The target is a DUF1874 domain-containing protein from *Fervidicoccus* sp.

Target sequence: MAERRRLVILNALPLNSIPLTHFCVDVKRIDTDFLRHLAKEAKSINAEIANYIRHEATVKLLNQLLNLSLEPSSGLYQWREGDRIVVITLKKPIRGQEVSEVKPEDLDIFHVYVSEVCY

Starting antibody Fv, numbered sequentially along each chain: VH: EVQLVESGGGLVKPGGSLRLSCAASGFTLSDHLSNWVRQAPGKGLEWVGRIRSKANGGPTDYAAPVKGRFTISRDDSKNTLYLQMNSLKSEDTAVYYCTTAILNRKNGRSIFYWGQGTLVTVSS VL: QSVLTQPPSVSGAPGQRVTISCTGSSSNIGIEPGVYWYQQLPGTAPKLIIYGEGERPSGVPDRFSASKSGPSASLAITGLQAEDEADYYCQSFDVWLGNASVFGTGTKVTVL

Structure prediction before any mutation:
Amino acid sequence: MAERRRLVILNALPLNSIPLTHFCVDVKRIDTDFLRHLAKEAKSINAEIANYIRHEATVKLLNQLLNLSLEPSSGLYQWREGDRIVVITLKKPIRGQEVSEVKPEDLDIFHVYVSEVCY
Amino acid sequence: EVQLVESGGGLVKPGGSLRLSCAASGFTLSDHLSNWVRQAPGKGLEWVGRIRSKANGGPTDYAAPVKGRFTISRDDSKNTLYLQMNSLKSEDTAVYYCTTAILNRKNGRSIFYWGQGTLVTVSS
Amino acid sequence: QSVLTQPPSVSGAPGQRVTISCTGSSSNIGIEPGVYWYQQLPGTAPKLIIYGEGERPSGVPDRFSASKSGPSASLAITGLQAEDEADYYCQSFDVWLGNASVFGTGTKVTVL
Repeated sequence: MAERRRLVILNALPLNSIPLTHFCVDVKRIDTDFLRHLAKEAKSINAEIANYIRHEATVKLLNQLLNLSLEPSSGLYQWREGDRIVVITLKKPIRGQEVSEVKPEDLDIFHVYVSEVCY
Repeated sequence: EVQLVESGGGLVKPGGSLRLSCAASGFTLSDHLSNWVRQAPGKGLEWVGRIRSKANGGPTDYAAPVKGRFTISRDDSKNTLYLQMNSLKSEDTAVYYCTTAILNRKNGRSIFYWGQGTLVTVSS
Repeated sequence: QSVLTQPPSVSGAPGQRVTISCTGSSSNIGIEPGVYWYQQLPGTAPKLIIYGEGERPSGVPDRFSASKSGPSASLAITGLQAEDEADYYCQSFDVWLGNASVFGTGTKVTVL
């Protein structure tokens, strides 16, 4: 089970989960078409798709977009070198109102690359 | 001055073993990710494997053709990288290079430094 | 199985410009910040000539430049000189392979 590759879905990158004293972070804004491509690649190579998003409406949208069965998660992400990371955030804050539906245009989506080598 | 010097190449029969060394100077090897890369005669460059920095726990990874036969290690007290090659095959014949990624702090980009290479010939 | 595709050869007369393509995928060149380029003269070790987003190591002339677009990268040599006759390799890192190095197939540059 060691070295199974991961596509990791986060709402934020927790810097304190990275056990390096010096590292580089590269961040690229991506769209939903590229996110679908990443999910298809992950499935084709039998990579783990690990969700750490707690917000239920966002997870529901991701399942529809990516044809997955993710569960909302309150687990703590621990970085592992080689993780392919996607950070997904809502453009508008949630203010205690019930949010029953999230649309693709409501999201900011980032590909995040953490490495001890600064390419 | 950063230097990497490979040694230990030679002629070996199929099924044999050989250990390559890569002596580093001008920097602390264990602070960095290092690779072994090989080049068969008249062919291109092929990644063999790597060892990550001590800060990242020093895990190793290998290309499929060598997995289970080759082992990368590092001796921090000697500032030296090793490649142990077992169960050698004729297709392992190549010049073997060590290479280390070192951050250029002036621009925030890593430079890969290479040794001169050492030739391994696997032949009956 | 990540391999970056390069043309087997390109040629040019002295003073001309040549370009070398390097084609990968969205898991390497298409997502990585930079692409590395090496020059290998006959009988010698590879020499790094481009790193990062087109940076040149000390001593590499500015007639070497690089660019990338999507899953493809390009090395350009302007003012081609006899000493540029060599093999050239690109390098990227495949995110699905834990950033394992992937190399191009190599391009021989011939100076006519």

All structures and outcomes here are computed, not measured.

## Light E32D

Light Glu32 in CDR-L1 rests against target Tyr113 and hydrogen-bonds to it. What happens when E32D shortens the side chain?

Predicted affinity stays about the same. Asp32 keeps both interactions and adds a backbone hydrogen bond to target Lys28, so the shorter acid seems sufficient here. Only favored swaps carry forward, and the starting design remains the parent sequence.

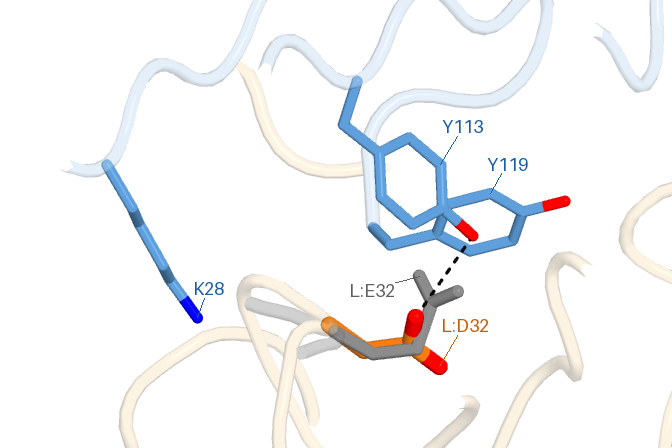
Light E32D, with the old side chain gray, the new one orange, and target Lys28, Tyr113 and Tyr119 blue. Each close-up shows one of several predicted models, with close polar atoms joined by dashes; the description keeps to bonds found in a majority of the models.

## Heavy L33Y

Heavy Leu33 in CDR-H1 touches target Glu116 and Val117, and its backbone hydrogen-bonds to Glu116. How does the aromatic swap L33Y fare?

The calculation has no clear preference. Tyr33 touches the same residues without the hydrogen bond, suggesting that a ring fits but adds little.

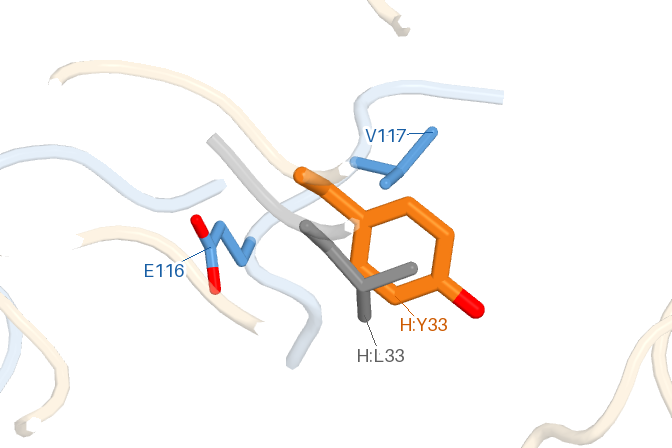
Heavy L33Y beside target Glu116 and Val117.

## Heavy L103K

Heavy Leu103 in CDR-H3 lies against target Cys118. What does a positive charge, through L103K, do here?

The swap is expected to leave affinity essentially unchanged. Lys103 still meets Cys118 and also reaches target His22; its hydrocarbon stem probably stands in for leucine.

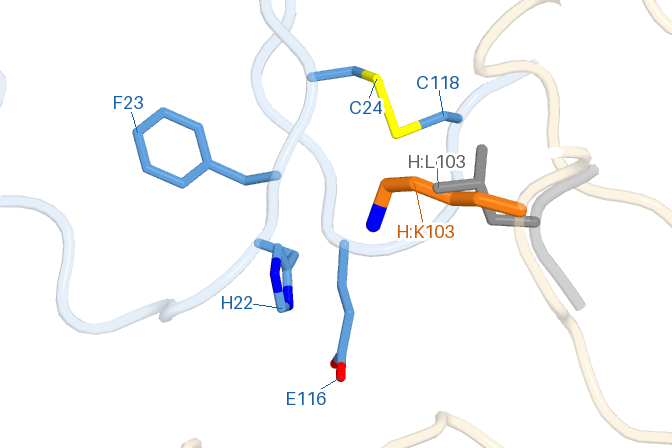
Heavy L103K near target His22, Glu116 and Cys118.

## Heavy S110P

Heavy Ser110 in CDR-H3 sits against target Cys118, hydrogen-bonding to that residue's backbone through both its own backbone and its hydroxyl. What follows from S110P?

This variant is strongly disfavored by the calculation, which finds no reliable binding arrangement. Proline has neither a backbone amide hydrogen nor a hydroxyl, so it probably cannot sustain the pairing.

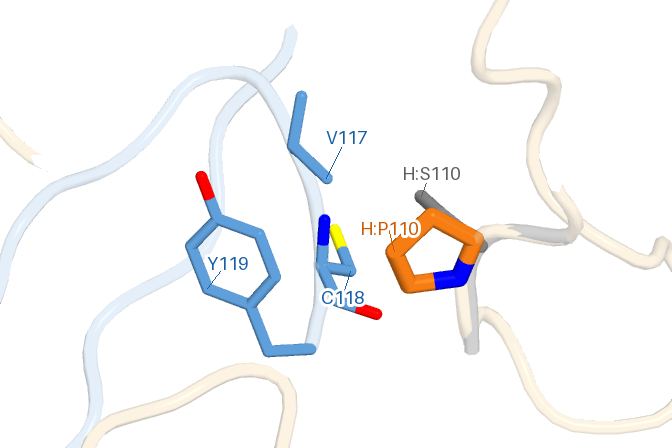
Heavy S110P overlaid on the parent's pose, with target Val117, Cys118 and Tyr119.

## Heavy L33M

How does flexible methionine compare when L33M replaces heavy Leu33 against target Glu116 and Val117?

The complex is predicted to be about as stable as before. Met33 touches only Val117, and heavy Phe112 loses its contact with that residue. The exact packing here appears to matter little.

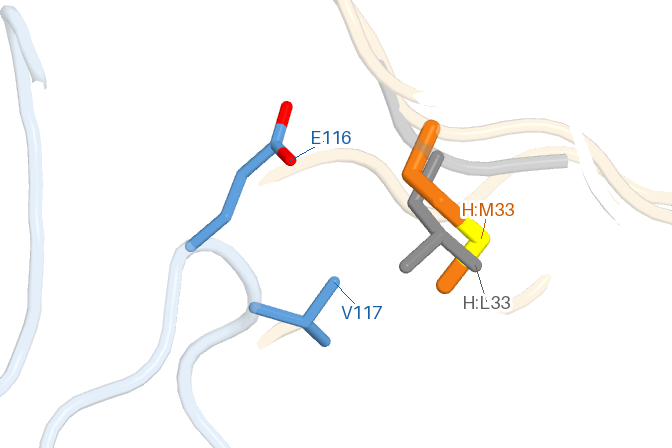
Heavy L33M with target Glu116 and Val117.

## Light P33F

Light Pro33 in CDR-L1 contacts target Asp26 and Tyr119. What is the effect of introducing an aromatic ring with P33F?

The swap is expected to enhance affinity and joins the parent sequence. Phe33 lies against target Tyr113 and Tyr119, and this aromatic cluster is a likely source of the gain.

Its neighbors adjust too. Light Ile31 settles against target Lys28, while light Glu32 trades its hydrogen bond to Tyr113 for one to target His111 and a salt bridge to target Arg84. Light Tyr36 loses touch with Tyr119.

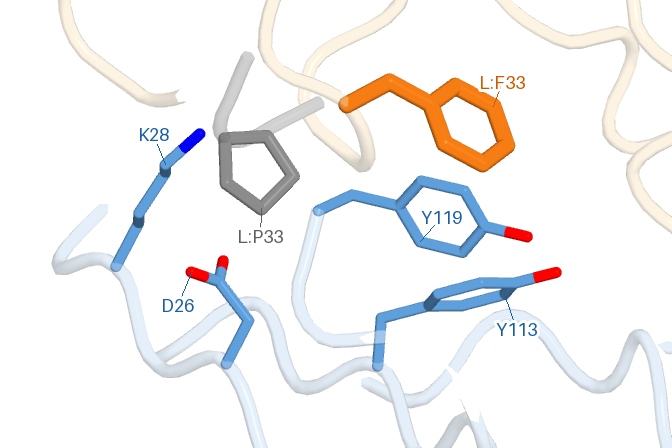
Light P33F among target Asp26, Lys28, Tyr113 and Tyr119.

## Light W96L

Light Trp96 in CDR-L3 now contacts target Arg5, Ile45 and Arg84, with a backbone hydrogen bond to Arg5. What happens when W96L reduces its bulk?

The calculation strongly favors this variant, which becomes the parent sequence. Leu96 lies against target Glu3 and Arg4 instead, and light Glu32 loses its hydrogen bond to target His111. Across the interface, heavy Ala55 and Asn56 gain hydrogen bonds to target Thr21, and heavy Arg52 meets target Glu116. The smaller side chain may let the antibody settle so that CDR-H2 engages more fully.

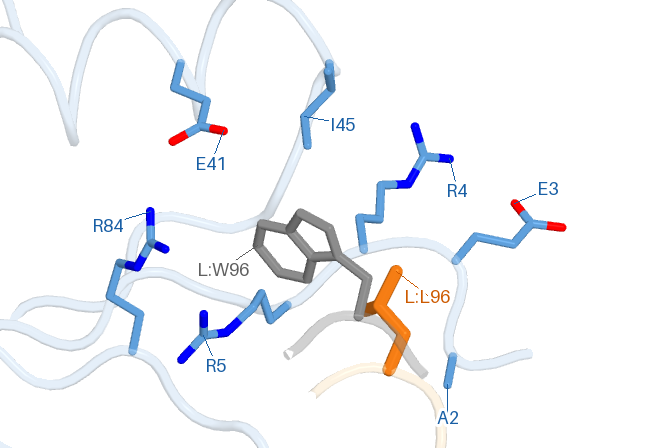
Light W96L with target Glu3, Arg4, Arg5, Ile45 and Arg84.

## Light F33L

Light Phe33 rests on target Tyr113 and Tyr119. How does F33L, still hydrophobic but not aromatic, compare?

It is predicted to destabilize the complex greatly. Leu33 reaches both tyrosines and target Asp26, yet the heavy chain's hydrogen bonds to target Thr21 disappear. The flat ring may help position the whole antibody in a way leucine cannot.

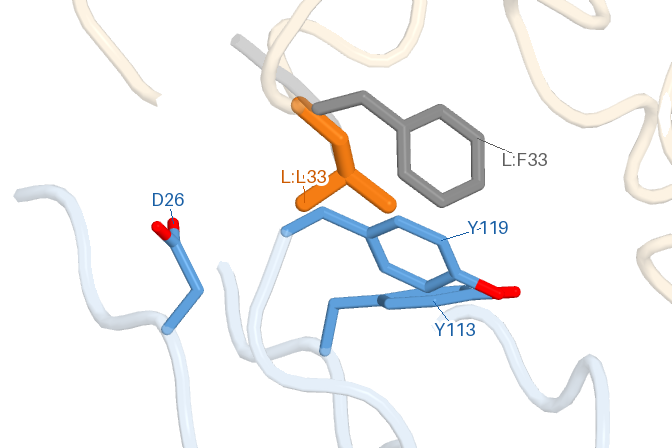
Light F33L beside target Asp26, Tyr113 and Tyr119.

## Light E32M

Light Glu32 now forms salt bridges with target Arg5 and Arg84 and lies against Arg5, His111 and Tyr113. What comes of the uncharged swap E32M?

Affinity is expected to fall sharply. Met32 retains only the Tyr113 contact. New hydrogen bonds from light Ser26 and Asn99 apparently cannot make up for the lost charge pairing.

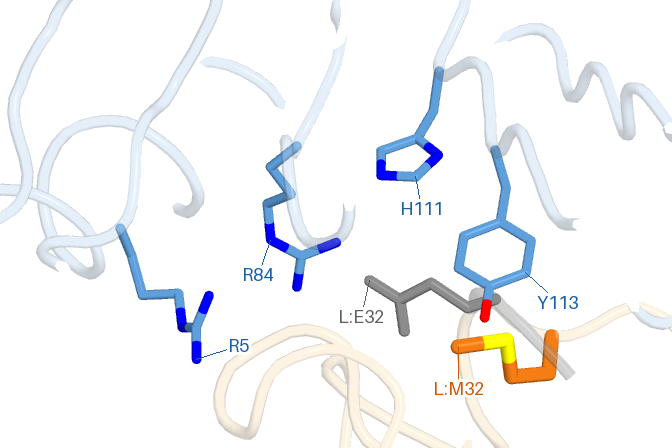
Light E32M with target Arg5, Arg84, His111 and Tyr113.

## Light F93L

Light Phe93 in CDR-L3 leans on target Tyr119. What does trimming it with F93L do?

The variant is heavily disfavored by the calculation. Leu93 still touches Tyr119, but the antibody shifts, and heavy Arg52 loses its salt bridge to target Glu81. Phenylalanine's particular shape probably helps set the docking geometry.

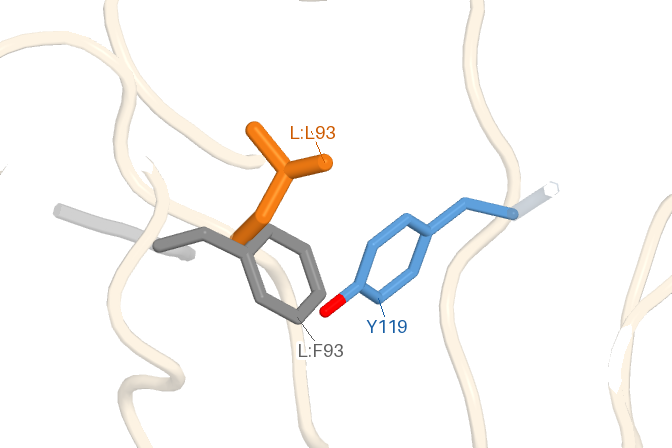
Light F93L next to target Tyr119.

## Light G52D

Light Gly52 in CDR-L2 only grazes target Tyr119. What changes when G52D adds an acidic side chain?

Predicted stability hardly moves. Asp52 remains at the fringe, which may explain the indifference, although heavy Arg109 loses its contact with Tyr119.

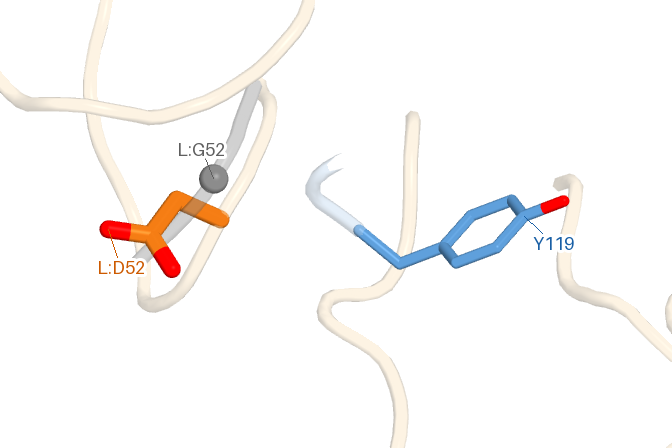
Light G52D near target Tyr119.

## Light G98F

Light Gly98 in CDR-L3 makes only glancing contact with target Glu81. How does the much bulkier G98F fare?

This swap is expected to reduce affinity. Phe98 contacts target Arg5 and Glu81, and nearby light-chain backbone gains hydrogen bonds to Arg5. However, light Glu32 loses its salt bridge to that arginine, which may outweigh the additions.

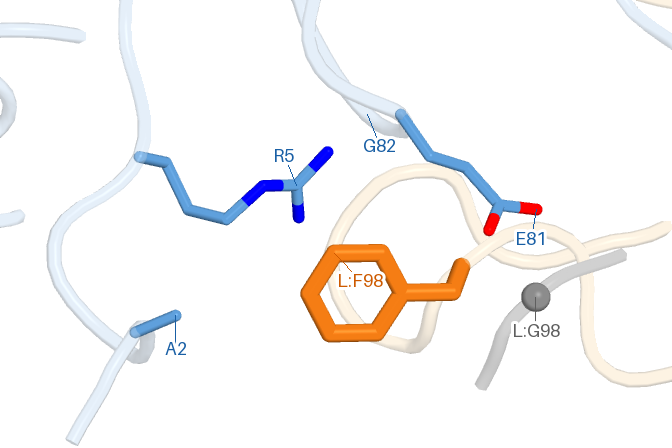
Light G98F among target Ala2, Arg5, Glu81 and Gly82.

## Light F93Y

What happens if light Phe93 keeps its ring, which touches target Tyr119, and gains a hydroxyl through F93Y?

The complex is predicted to be much less stable. Tyr93 still meets Tyr119, so the contacts do not explain the result. The hydroxyl might lack room or a hydrogen-bonding partner.

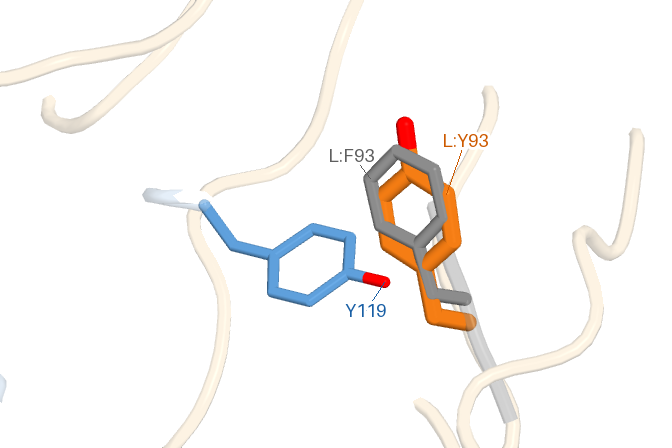
Light F93Y with target Tyr119.

## Heavy S53Y

Heavy Ser53 in CDR-H2 hydrogen-bonds to target Glu116 through both backbone and side chain. What does enlarging it with S53Y do?

The calculation rates the variant about level with the parent sequence. Tyr53 lies against target His22 and Glu116 and hydrogen-bonds to the Glu116 backbone. These contacts plausibly offset the loss of serine's bonds and some neighboring packing.

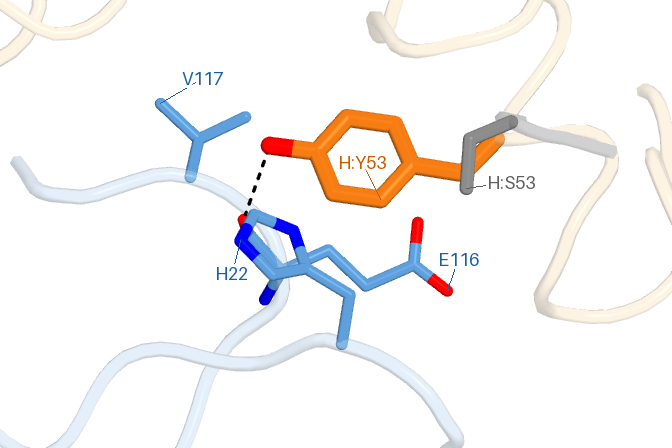
Heavy S53Y beside target His22, Glu116 and Val117.

## Light I31R

Light Ile31 in CDR-L1 nestles against target Lys28, Phe34 and His111, with a backbone hydrogen bond to Lys28. How does the long, charged replacement in I31R fare?

It is expected to reduce affinity severely, and no dependable pose emerges. Arginine probably fits this patch poorly while bringing positive charge close to Lys28.

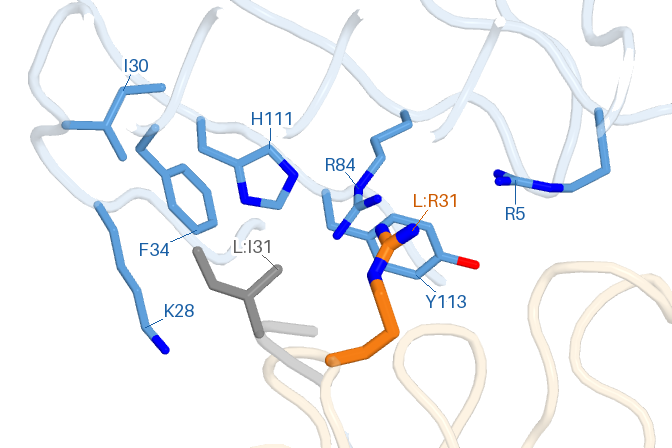
Light I31R with target Lys28, Phe34 and His111.

## Light F33P

Light Phe33 contacts target Tyr113 and Tyr119. What happens when F33P restores the original proline, now alongside light Leu96?

The reversal is strongly disfavored by the calculation, and the antibody cannot be placed with confidence. Proline did support a modelled complex in the starting design, so the arrangement with Leu96 may depend especially on the aromatic ring.

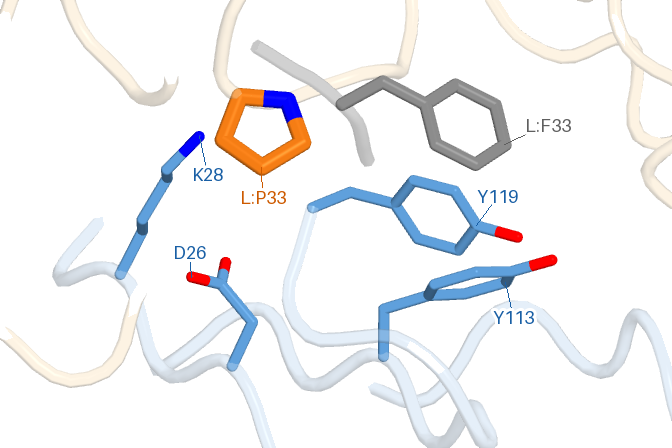
Light F33P overlaid on the parent's pose, with target Asp26, Lys28, Tyr113 and Tyr119.

## Light E32L

Light Glu32 pairs with target Arg5 and Arg84 and touches the target's His111 and Tyr113 rings. What does a branched hydrophobic residue, through E32L, do here?

The swap is predicted to destabilize the complex substantially. Leu32 contacts target Tyr113 and Tyr119, the salt bridges vanish, and the antibody moves. Together with the methionine result and the earlier tolerance of aspartate, this suggests that negative charge is what counts.

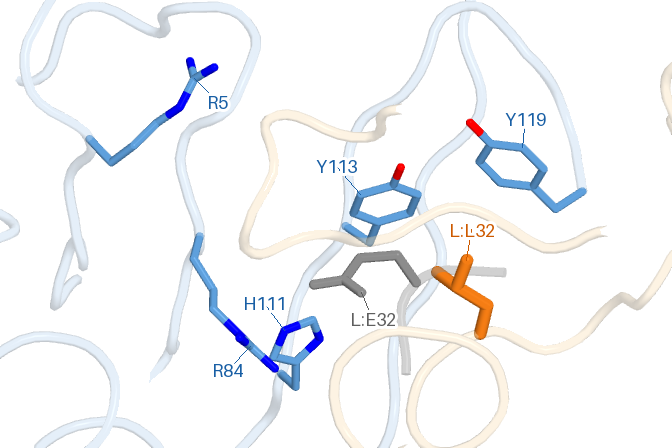
Light E32L among target Arg5, Arg84, His111, Tyr113 and Tyr119.

## What the target wants

The best design carries light P33F and W96L. The calculation strongly favors it over the start and models its interface with confidence.

Final sequence: VH: EVQLVESGGGLVKPGGSLRLSCAASGFTLSDHLSNWVRQAPGKGLEWVGRIRSKANGGPTDYAAPVKGRFTISRDDSKNTLYLQMNSLKSEDTAVYYCTTAILNRKNGRSIFYWGQGTLVTVSS VL: QSVLTQPPSVSGAPGQRVTISCTGSSSNIGIEFGVYWYQQLPGTAPKLIIYGEGERPSGVPDRFSASKSGPSASLAITGLQAEDEADYYCQSFDVLLGNASVFGTGTKVTVL

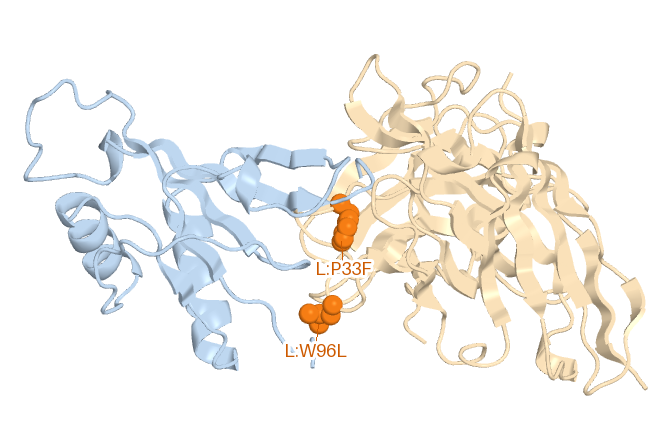
The whole final complex, with the target pale blue, the antibody pale orange, and light P33F and W96L as orange spheres.

The predictions favor phenylalanine at light 33, against target Tyr113 and Tyr119, and at light 93, against Tyr119. They also favor an acid at light 32 facing target Arg5 and Arg84, and hydrophobic isoleucine at light 31 beside target Phe34. Near the target's N-terminus, less bulk is preferred: leucine over tryptophan at light 96, and glycine over phenylalanine at light 98.

On the heavy chain, the predictions favor keeping Ser110 paired with the backbone of target Cys118. Heavy 33, 53 and 103 and light 52 accept the swaps tried, with no clear computed gain.

The calculations argue against proline at heavy 110, arginine at light 31, hydrophobic replacements for light Glu32, and removing the ring at light 33 or 93. At light 93, even an added hydroxyl is strongly disfavored.